Biochemist: The target is small ribosomal subunit protein eS24 from a Thermoprotei archaeon: MSSPKWTFEITKERENKLIGRKELLVLIKHVGMGTPARYEVRERIAKAFNIPIDLVYVRSLRTEYGKGESIAEVHIYNDPKRALAFEPEHIRIRNLPPEERKKVLEAKRRG
The starting binder is this nanobody: DVQLVESGGGLVQPGGSLRLSCAASESISGVLIMAWYRQGPGEQRELVAVILSSGTTNYADSVKGRFTISRDNAKNMVYLLMSNLRPEDTAVYYCNRGGLSPWGQGTQVTVSS

A model of the two together, with the target as the first chain:
Amino acid sequence: MSSPKWTFEITKERENKLIGRKELLVLIKHVGMGTPARYEVRERIAKAFNIPIDLVYVRSLRTEYGKGESIAEVHIYNDPKRALAFEPEHIRIRNLPPEERKKVLEAKRRG
Amino acid sequence: DVQLVESGGGLVQPGGSLRLSCAASESISGVLIMAWYRQGPGEQRELVAVILSSGTTNYADSVKGRFTISRDNAKNMVYLLMSNLRPEDTAVYYCNRGGLSPWGQGTQVTVSS
């Protein structure tokens, strides 16, 4: 079986006890391909920790040119209600699959 | 700088039980994820069980229904109760805060008749 298209490594982590949130810096290696989408990183992280995806949010994703590497800031919550309370709405929307994100943005324009 | 030390491994017959312990050097009450991993001979390390600070647990399919993860924040301990053990559960077991280096020495579990 060949390796996944891209790999990742958690390089730093912090426990934010006040919020109930784990904060990660994730190094993503995607040599020979484009930067993975936020929702793809979200899914891989949730699977790696074996936790529900609604606890995981990619806050930022930045590519380091020339290396085929990107750095992601990832938040993991201990409860979905805390995620809704503390993760800004625009971040939560960016973490949705493209079709779901489109639907949410259309609904917001009409309302 | 939380240090985690695994213990409780040993040799057990198929169908037997063991309880693994993970002692933390500092409070784990604010640690969001505690987990057990295992690595069999010639295999990659795999996640076995996870427990969140909320109390939520999840398990690898291969151990669901047989293993129970728990945490005792007052004693700074995490446990893995393993029941109905099988030869394929033979591995070095590691306690970790979610796949972060460095890893401890682990504790060997061997299931053999």

Structural biologist: The structures here are computed, so every effect on binding is a prediction rather than a measurement.

Biochemist: Numbering sequentially along each chain, the first step is p.Ile33Leu + p.Leu52Gly in the binder. What happens?

Structural biologist: The modelled interface deteriorates sharply, and the starting sequence remains the working design. Ile33 in CDR1 rests against target Lys22, Phe49 and Ile76, while Leu52 in CDR2 only grazes target Ile51, Leu55 and Asn78. The variant has no reliable placement, and neither substitution can be blamed alone.

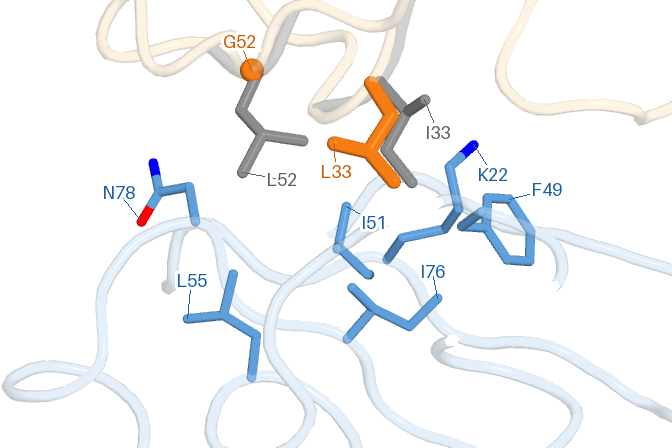
p.Ile33Leu + p.Leu52Gly overlaid on the earlier pose near target Lys22, Phe49 and Ile76, with old side chains gray, new ones orange and target residues blue. Each close-up shows one of several predicted models, with close polar atoms joined by dashes; a bond that most other predictions lack is treated as absent in the text.

Biochemist: What about p.Leu32Ile, in CDR1?

Structural biologist: It is predicted to be beneficial and joins the working design. The backbone hydrogen bond to target Glu15 persists, as do contacts with Arg21, Lys22 and Asn78. Isoleucine trades target Ile76 and Tyr77 for Gly20, so branching nearer the backbone may fit this spot better.

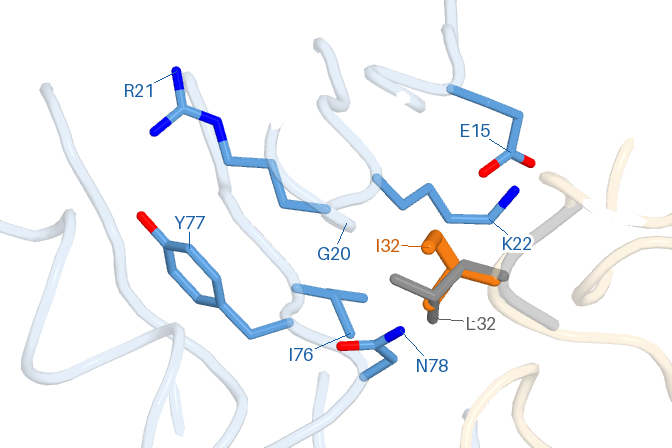
p.Leu32Ile among target Glu15, Gly20, Arg21, Lys22 and Asn78.

Biochemist: And p.Ile33Val, next door?

Structural biologist: That is predicted to be neutral, so Ile33 stays. The shorter valine loses target Ile76 but still meets Lys22 and Phe49, which apparently suffices.

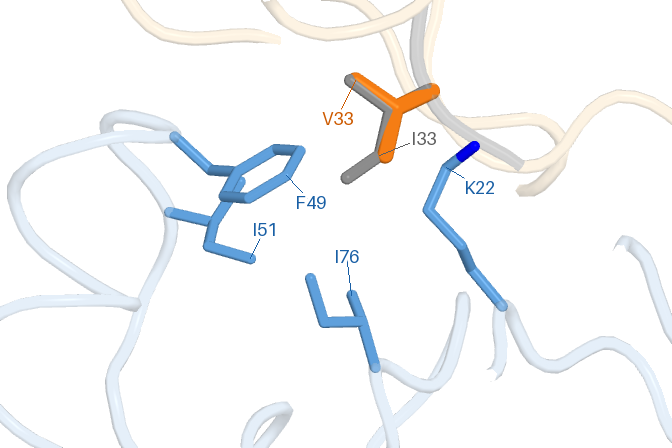
p.Ile33Val beside target Lys22, Phe49 and Ile76.

Biochemist: How does p.Asn58His + p.Leu100Phe fare?

Structural biologist: The modelled interface is about as good as before, and neither is kept. In CDR2, histidine exchanges Asn58's hydrogen bonds to target Asn50 for contact with Ile51 and Pro52. In CDR3, phenylalanine retains target Ile10 and Glu13 and adds Phe49. Gains may be offsetting losses.

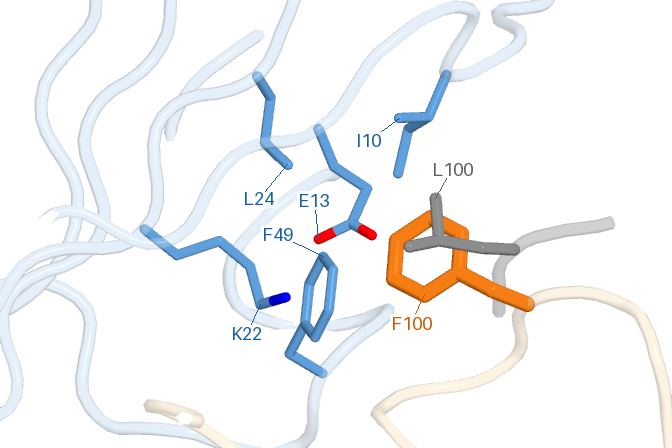
p.Leu100Phe near target Ile10, Glu13 and Phe49.

Biochemist: What does p.Asn58Gly do?

Structural biologist: It is expected to give a weaker binder, so Asn58 stays. Asparagine hydrogen-bonds to target Asn50, including its backbone, whereas glycine hardly reaches it. Unlike histidine, it offers no replacement contacts, which may explain the cost.

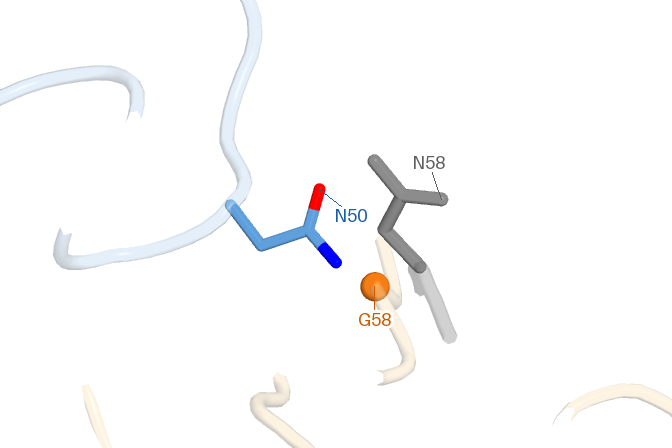
p.Asn58Gly opposite target Asn50.

Biochemist: Also in CDR2, what about p.Ser54Glu?

Structural biologist: It is predicted to be very harmful and is dropped. Ser54 sits against target Asn78 and hydrogen-bonds to its backbone; with glutamate, no dependable pose emerges. A longer, acidic side chain may be crowded here or repelled by target Asp79.

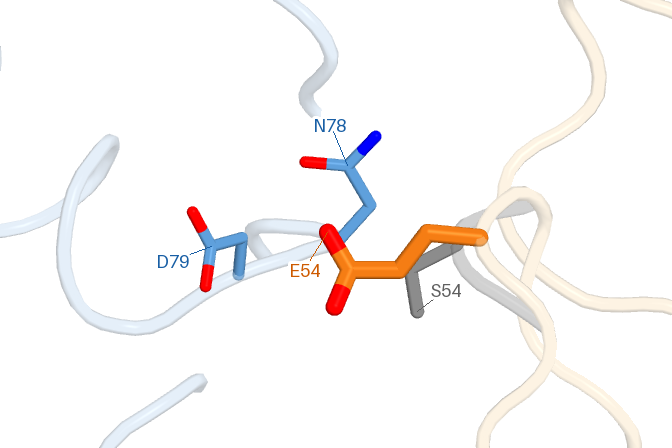
p.Ser54Glu near target Asn78 and Asp79.

Biochemist: How about p.Ile33Arg?

Structural biologist: The prediction is strongly deleterious, so isoleucine remains. Its contacts with target Lys22, Phe49 and Ile76 give way to an uncertain pose. Arginine would plausibly push a bulky positive group into a greasy patch beside a lysine.

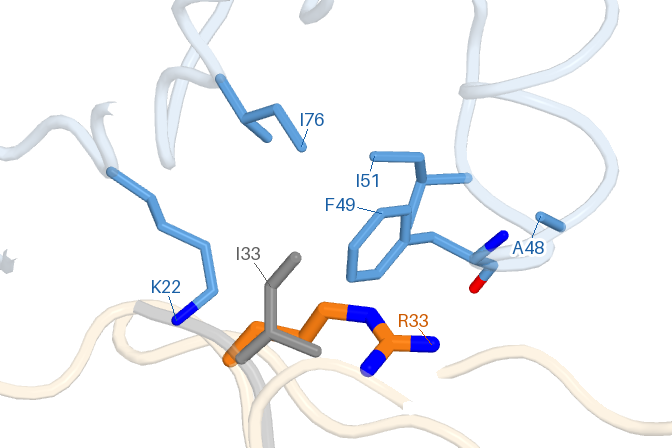
p.Ile33Arg overlaid on the earlier pose, near target Lys22, Phe49 and Ile76.

Biochemist: And p.Ile32Leu + p.Ser54Gly?

Structural biologist: The modelled interface deteriorates, and both are discarded. Leucine regains target Ile76 and Tyr77 and gives up Gly20, restoring the less favored arrangement. Glycine loses the hydrogen bond to target Asn78. This step cannot apportion the damage.

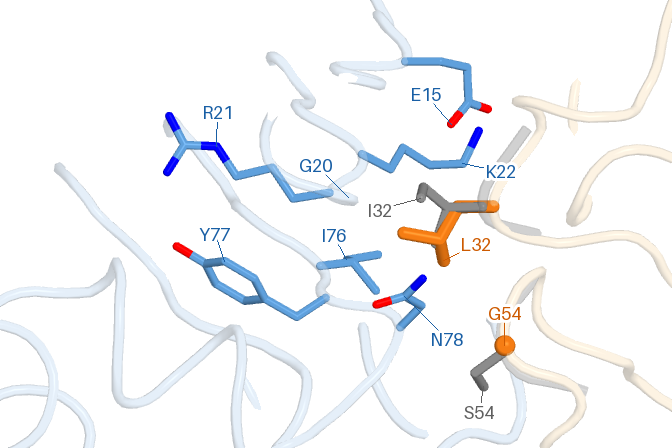
p.Ile32Leu + p.Ser54Gly with target Glu15, Gly20, Ile76, Tyr77 and Asn78.

Biochemist: What comes of p.Leu100Gly?

Structural biologist: The modelled interface improves, and Gly100 enters the working design. Leucine lies against target Ile10 and Glu13, while glycine makes no lasting contact. The contacts don't explain the gain, though extra flexibility might help CDR3 settle.

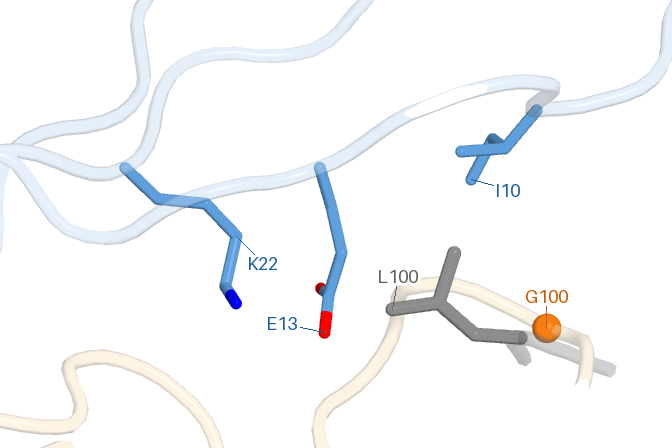
p.Leu100Gly near target Ile10, Glu13 and Lys22.

Biochemist: Staying in CDR3, what about p.Arg97Tyr?

Structural biologist: That is expected to be a much weaker binder, so Arg97 is retained. Arginine forms a salt bridge with target Glu13, and its backbone now hydrogen-bonds to Lys22. The tyrosine variant cannot be placed with confidence, suggesting that the charge pairing anchors this loop.

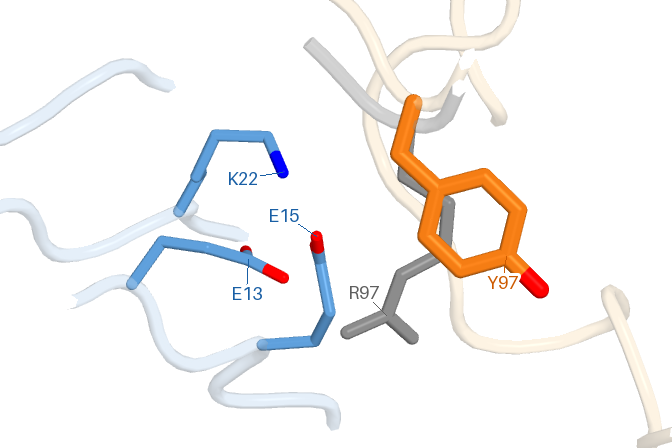
p.Arg97Tyr facing target Glu13, Glu15 and Lys22.

Biochemist: How does p.Ser53Asp + p.Tyr59Leu turn out?

Structural biologist: This CDR2 pair is predicted to be harmful and is left behind. Aspartate loses Ser53's hydrogen bond to target Asn78, and binder Ser54 loses packing there too. Leucine preserves Tyr59's backbone hydrogen bond to target Asn50. That points toward position 53, although neither substitution is isolated.

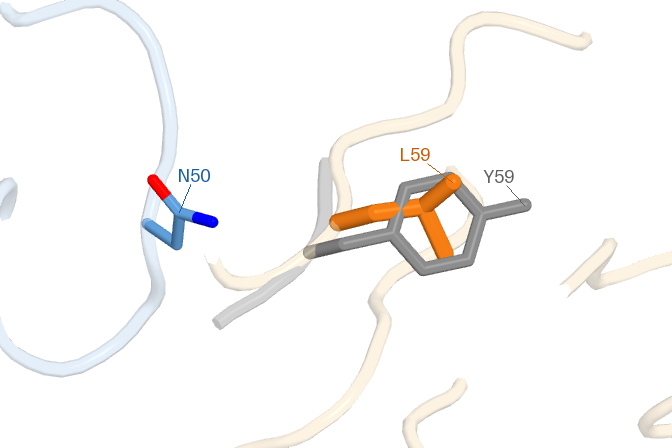
p.Tyr59Leu beside target Asn50.

Biochemist: What does p.Ser54Ile give?

Structural biologist: A weaker binder is expected, and serine stays. Isoleucine touches target Asn78 and Asp79, but the hydrogen bonds from both Ser54 and its neighbor Ser53 to Asn78 disappear. Nonpolar bulk seems a poor substitute at this polar loop.

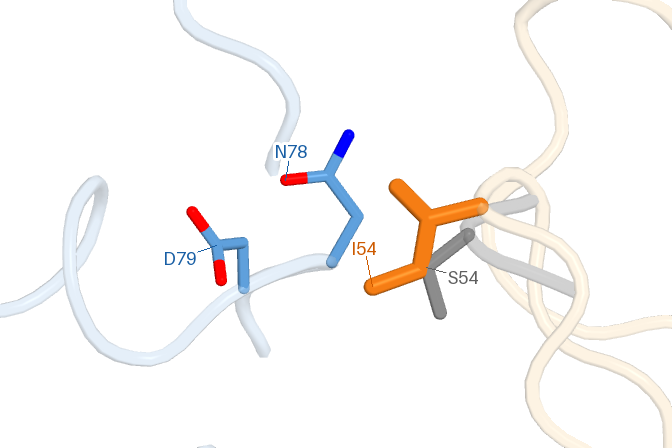
p.Ser54Ile against target Asn78 and Asp79.

Biochemist: And p.Gly99Met, in CDR3?

Structural biologist: It is predicted to be harmless, but brings no advantage and isn't adopted. Glycine just brushes target Ile10 and Glu13, whereas methionine nestles against Phe8, Ile10, Ala48 and Phe49. More hydrophobic contact does not automatically make a better design.

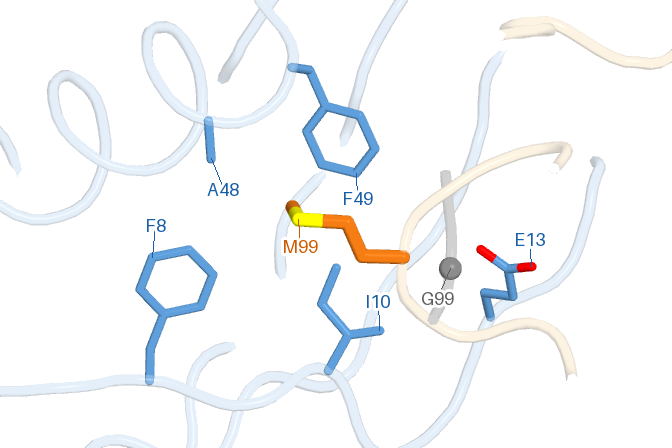
p.Gly99Met among target Phe8, Ile10, Ala48 and Phe49.

Biochemist: What about p.Gly30Lys, in CDR1?

Structural biologist: The predicted effect is neutral, leaving the working design unchanged. Glycine skims target Glu15, while lysine lies along target Lys17 and forms no salt bridge. The position seems to have room to spare.

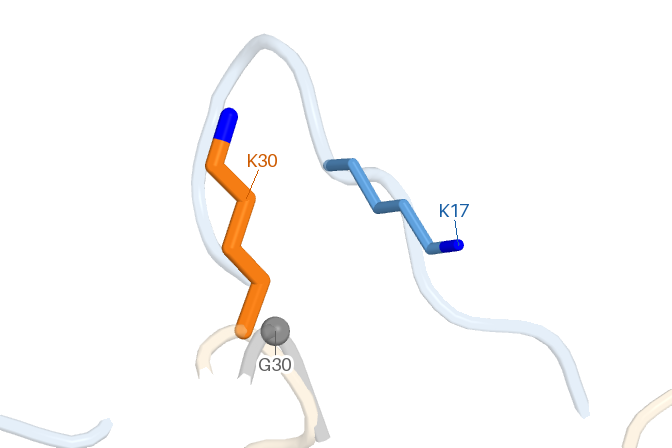
p.Gly30Lys beside target Lys17.

Biochemist: How does p.Ile33Glu do?

Structural biologist: The modelled interface deteriorates severely, so Ile33 stays. Glutamate might in principle pair with target Lys22, yet no convincing pose results. With both charges disfavored and valine tolerated, the patch around target Phe49 and Ile76 appears to need a compact hydrophobic partner.

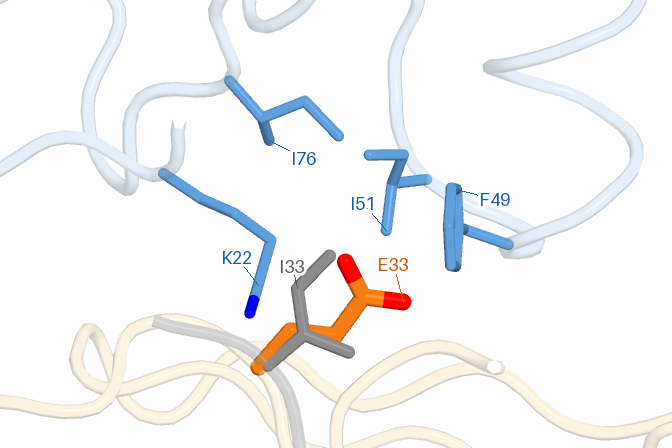
p.Ile33Glu overlaid on the earlier pose, near target Lys22, Phe49 and Ile76.

Biochemist: And p.Gly98Pro, in CDR3?

Structural biologist: It is predicted to be neutral and isn't carried forward. Glycine only skirts target Ile10, Glu13 and Phe49. Proline leans on Phe49 and gains a backbone hydrogen bond to target Lys22, but binder Arg97 loses its own, so the exchange may cancel out.

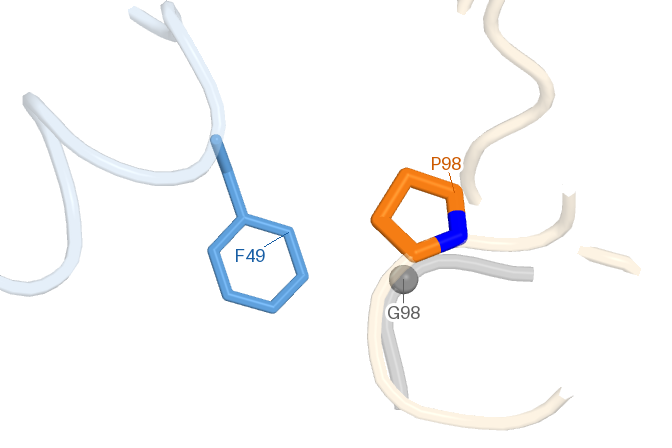
p.Gly98Pro next to target Phe49.

Biochemist: What happens with p.Val31His, in CDR1?

Structural biologist: That is predicted to be deleterious, and valine is kept. Both residues touch target Glu15, and binder Arg97 even gains packing against target Glu13. The contacts leave the loss unexplained.

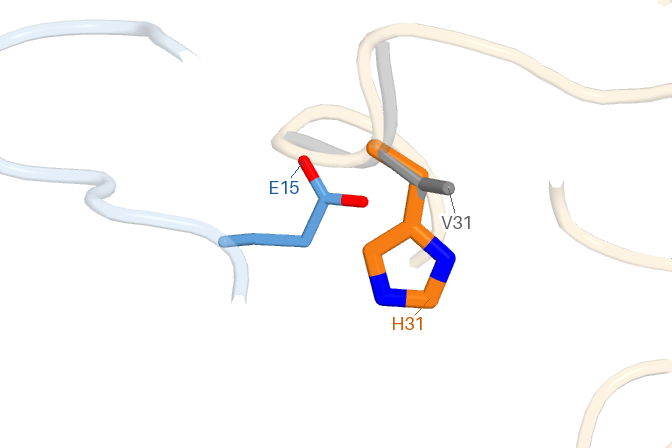
p.Val31His beside target Glu15.

Biochemist: What about p.Ser54Gly by itself?

Structural biologist: The modelled interface deteriorates, so Ser54 remains. Glycine scarcely meets target Asn78 and lacks the hydrogen bond to its backbone. Since glutamate and isoleucine also fare worse, serine's small size and hydroxyl probably both matter.

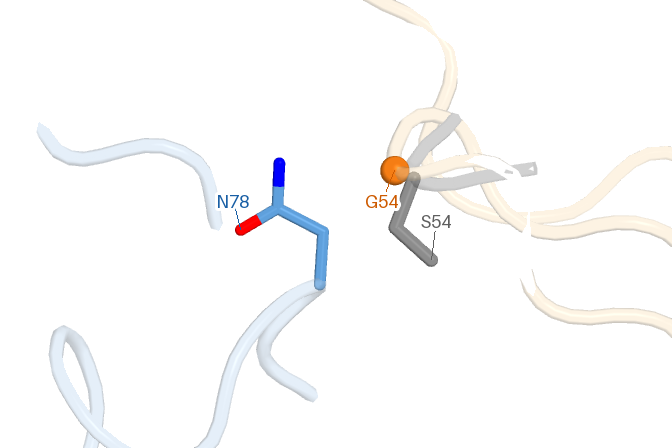
p.Ser54Gly opposite target Asn78.

Biochemist: And p.Val31Leu + p.Gly99Asp?

Structural biologist: Together they are predicted to be helpful, and both join the working design. Leucine keeps valine's contact with target Glu15. Aspartate, replacing a barely engaged glycine, forms a salt bridge with target Lys22, despite lying near the like charges of Glu13 and Glu15. Binder Leu52 gains contact with target Asn78, while Arg97 loses its backbone bond to Lys22. The salt bridge is a plausible contributor, but neither substitution is tested alone.

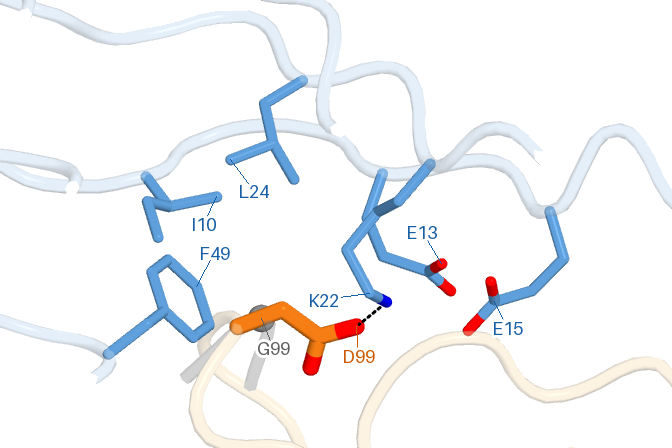
p.Gly99Asp near target Glu13, Glu15 and Lys22.

Biochemist: Which design is best overall?

Structural biologist: The one carrying p.Val31Leu + p.Leu32Ile + p.Gly99Asp + p.Leu100Gly. It has a confidently modelled interface and is expected to be a much stronger binder than the start. Its sequence is: DVQLVESGGGLVQPGGSLRLSCAASESISGLIIMAWYRQGPGEQRELVAVILSSGTTNYADSVKGRFTISRDNAKNMVYLLMSNLRPEDTAVYYCNRGDGSPWGQGTQVTVSS

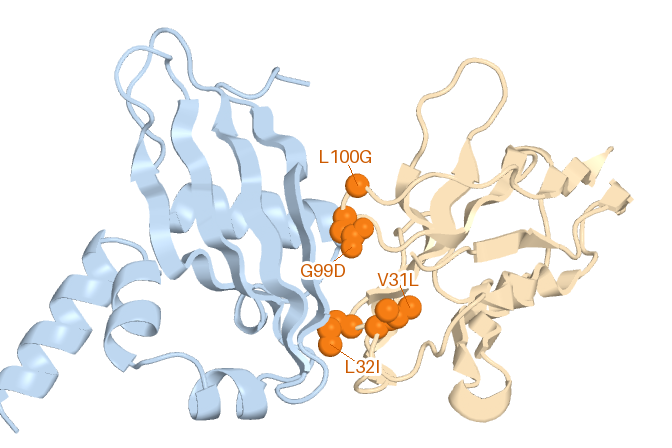
The whole final complex, with the target pale blue, the binder pale orange and side chains that differ from the start as orange spheres.

Biochemist: So what does this target want from a binder?

Structural biologist: In CDR1, the predictions favor compact, branched hydrophobic residues: isoleucine at 32 against target Gly20 to Lys22, and isoleucine or valine at 33 against target Phe49, which framework Leu47 also touches. In CDR2, they favor small hydrogen-bonding side chains, with Ser54 and probably Ser53 at target Asn78, and Asn58 at target Asn50. In CDR3, they favor Arg97 pairing with target Glu13 and Glu15, glycine at 100, and possibly Asp99 facing target Lys22, in company with Leu31.

They argue against charge at binder position 33, replacing Ser54, glycine at 58, histidine at 31 and tyrosine at 97. Extra contact alone, as with methionine at 99, brings no predicted gain.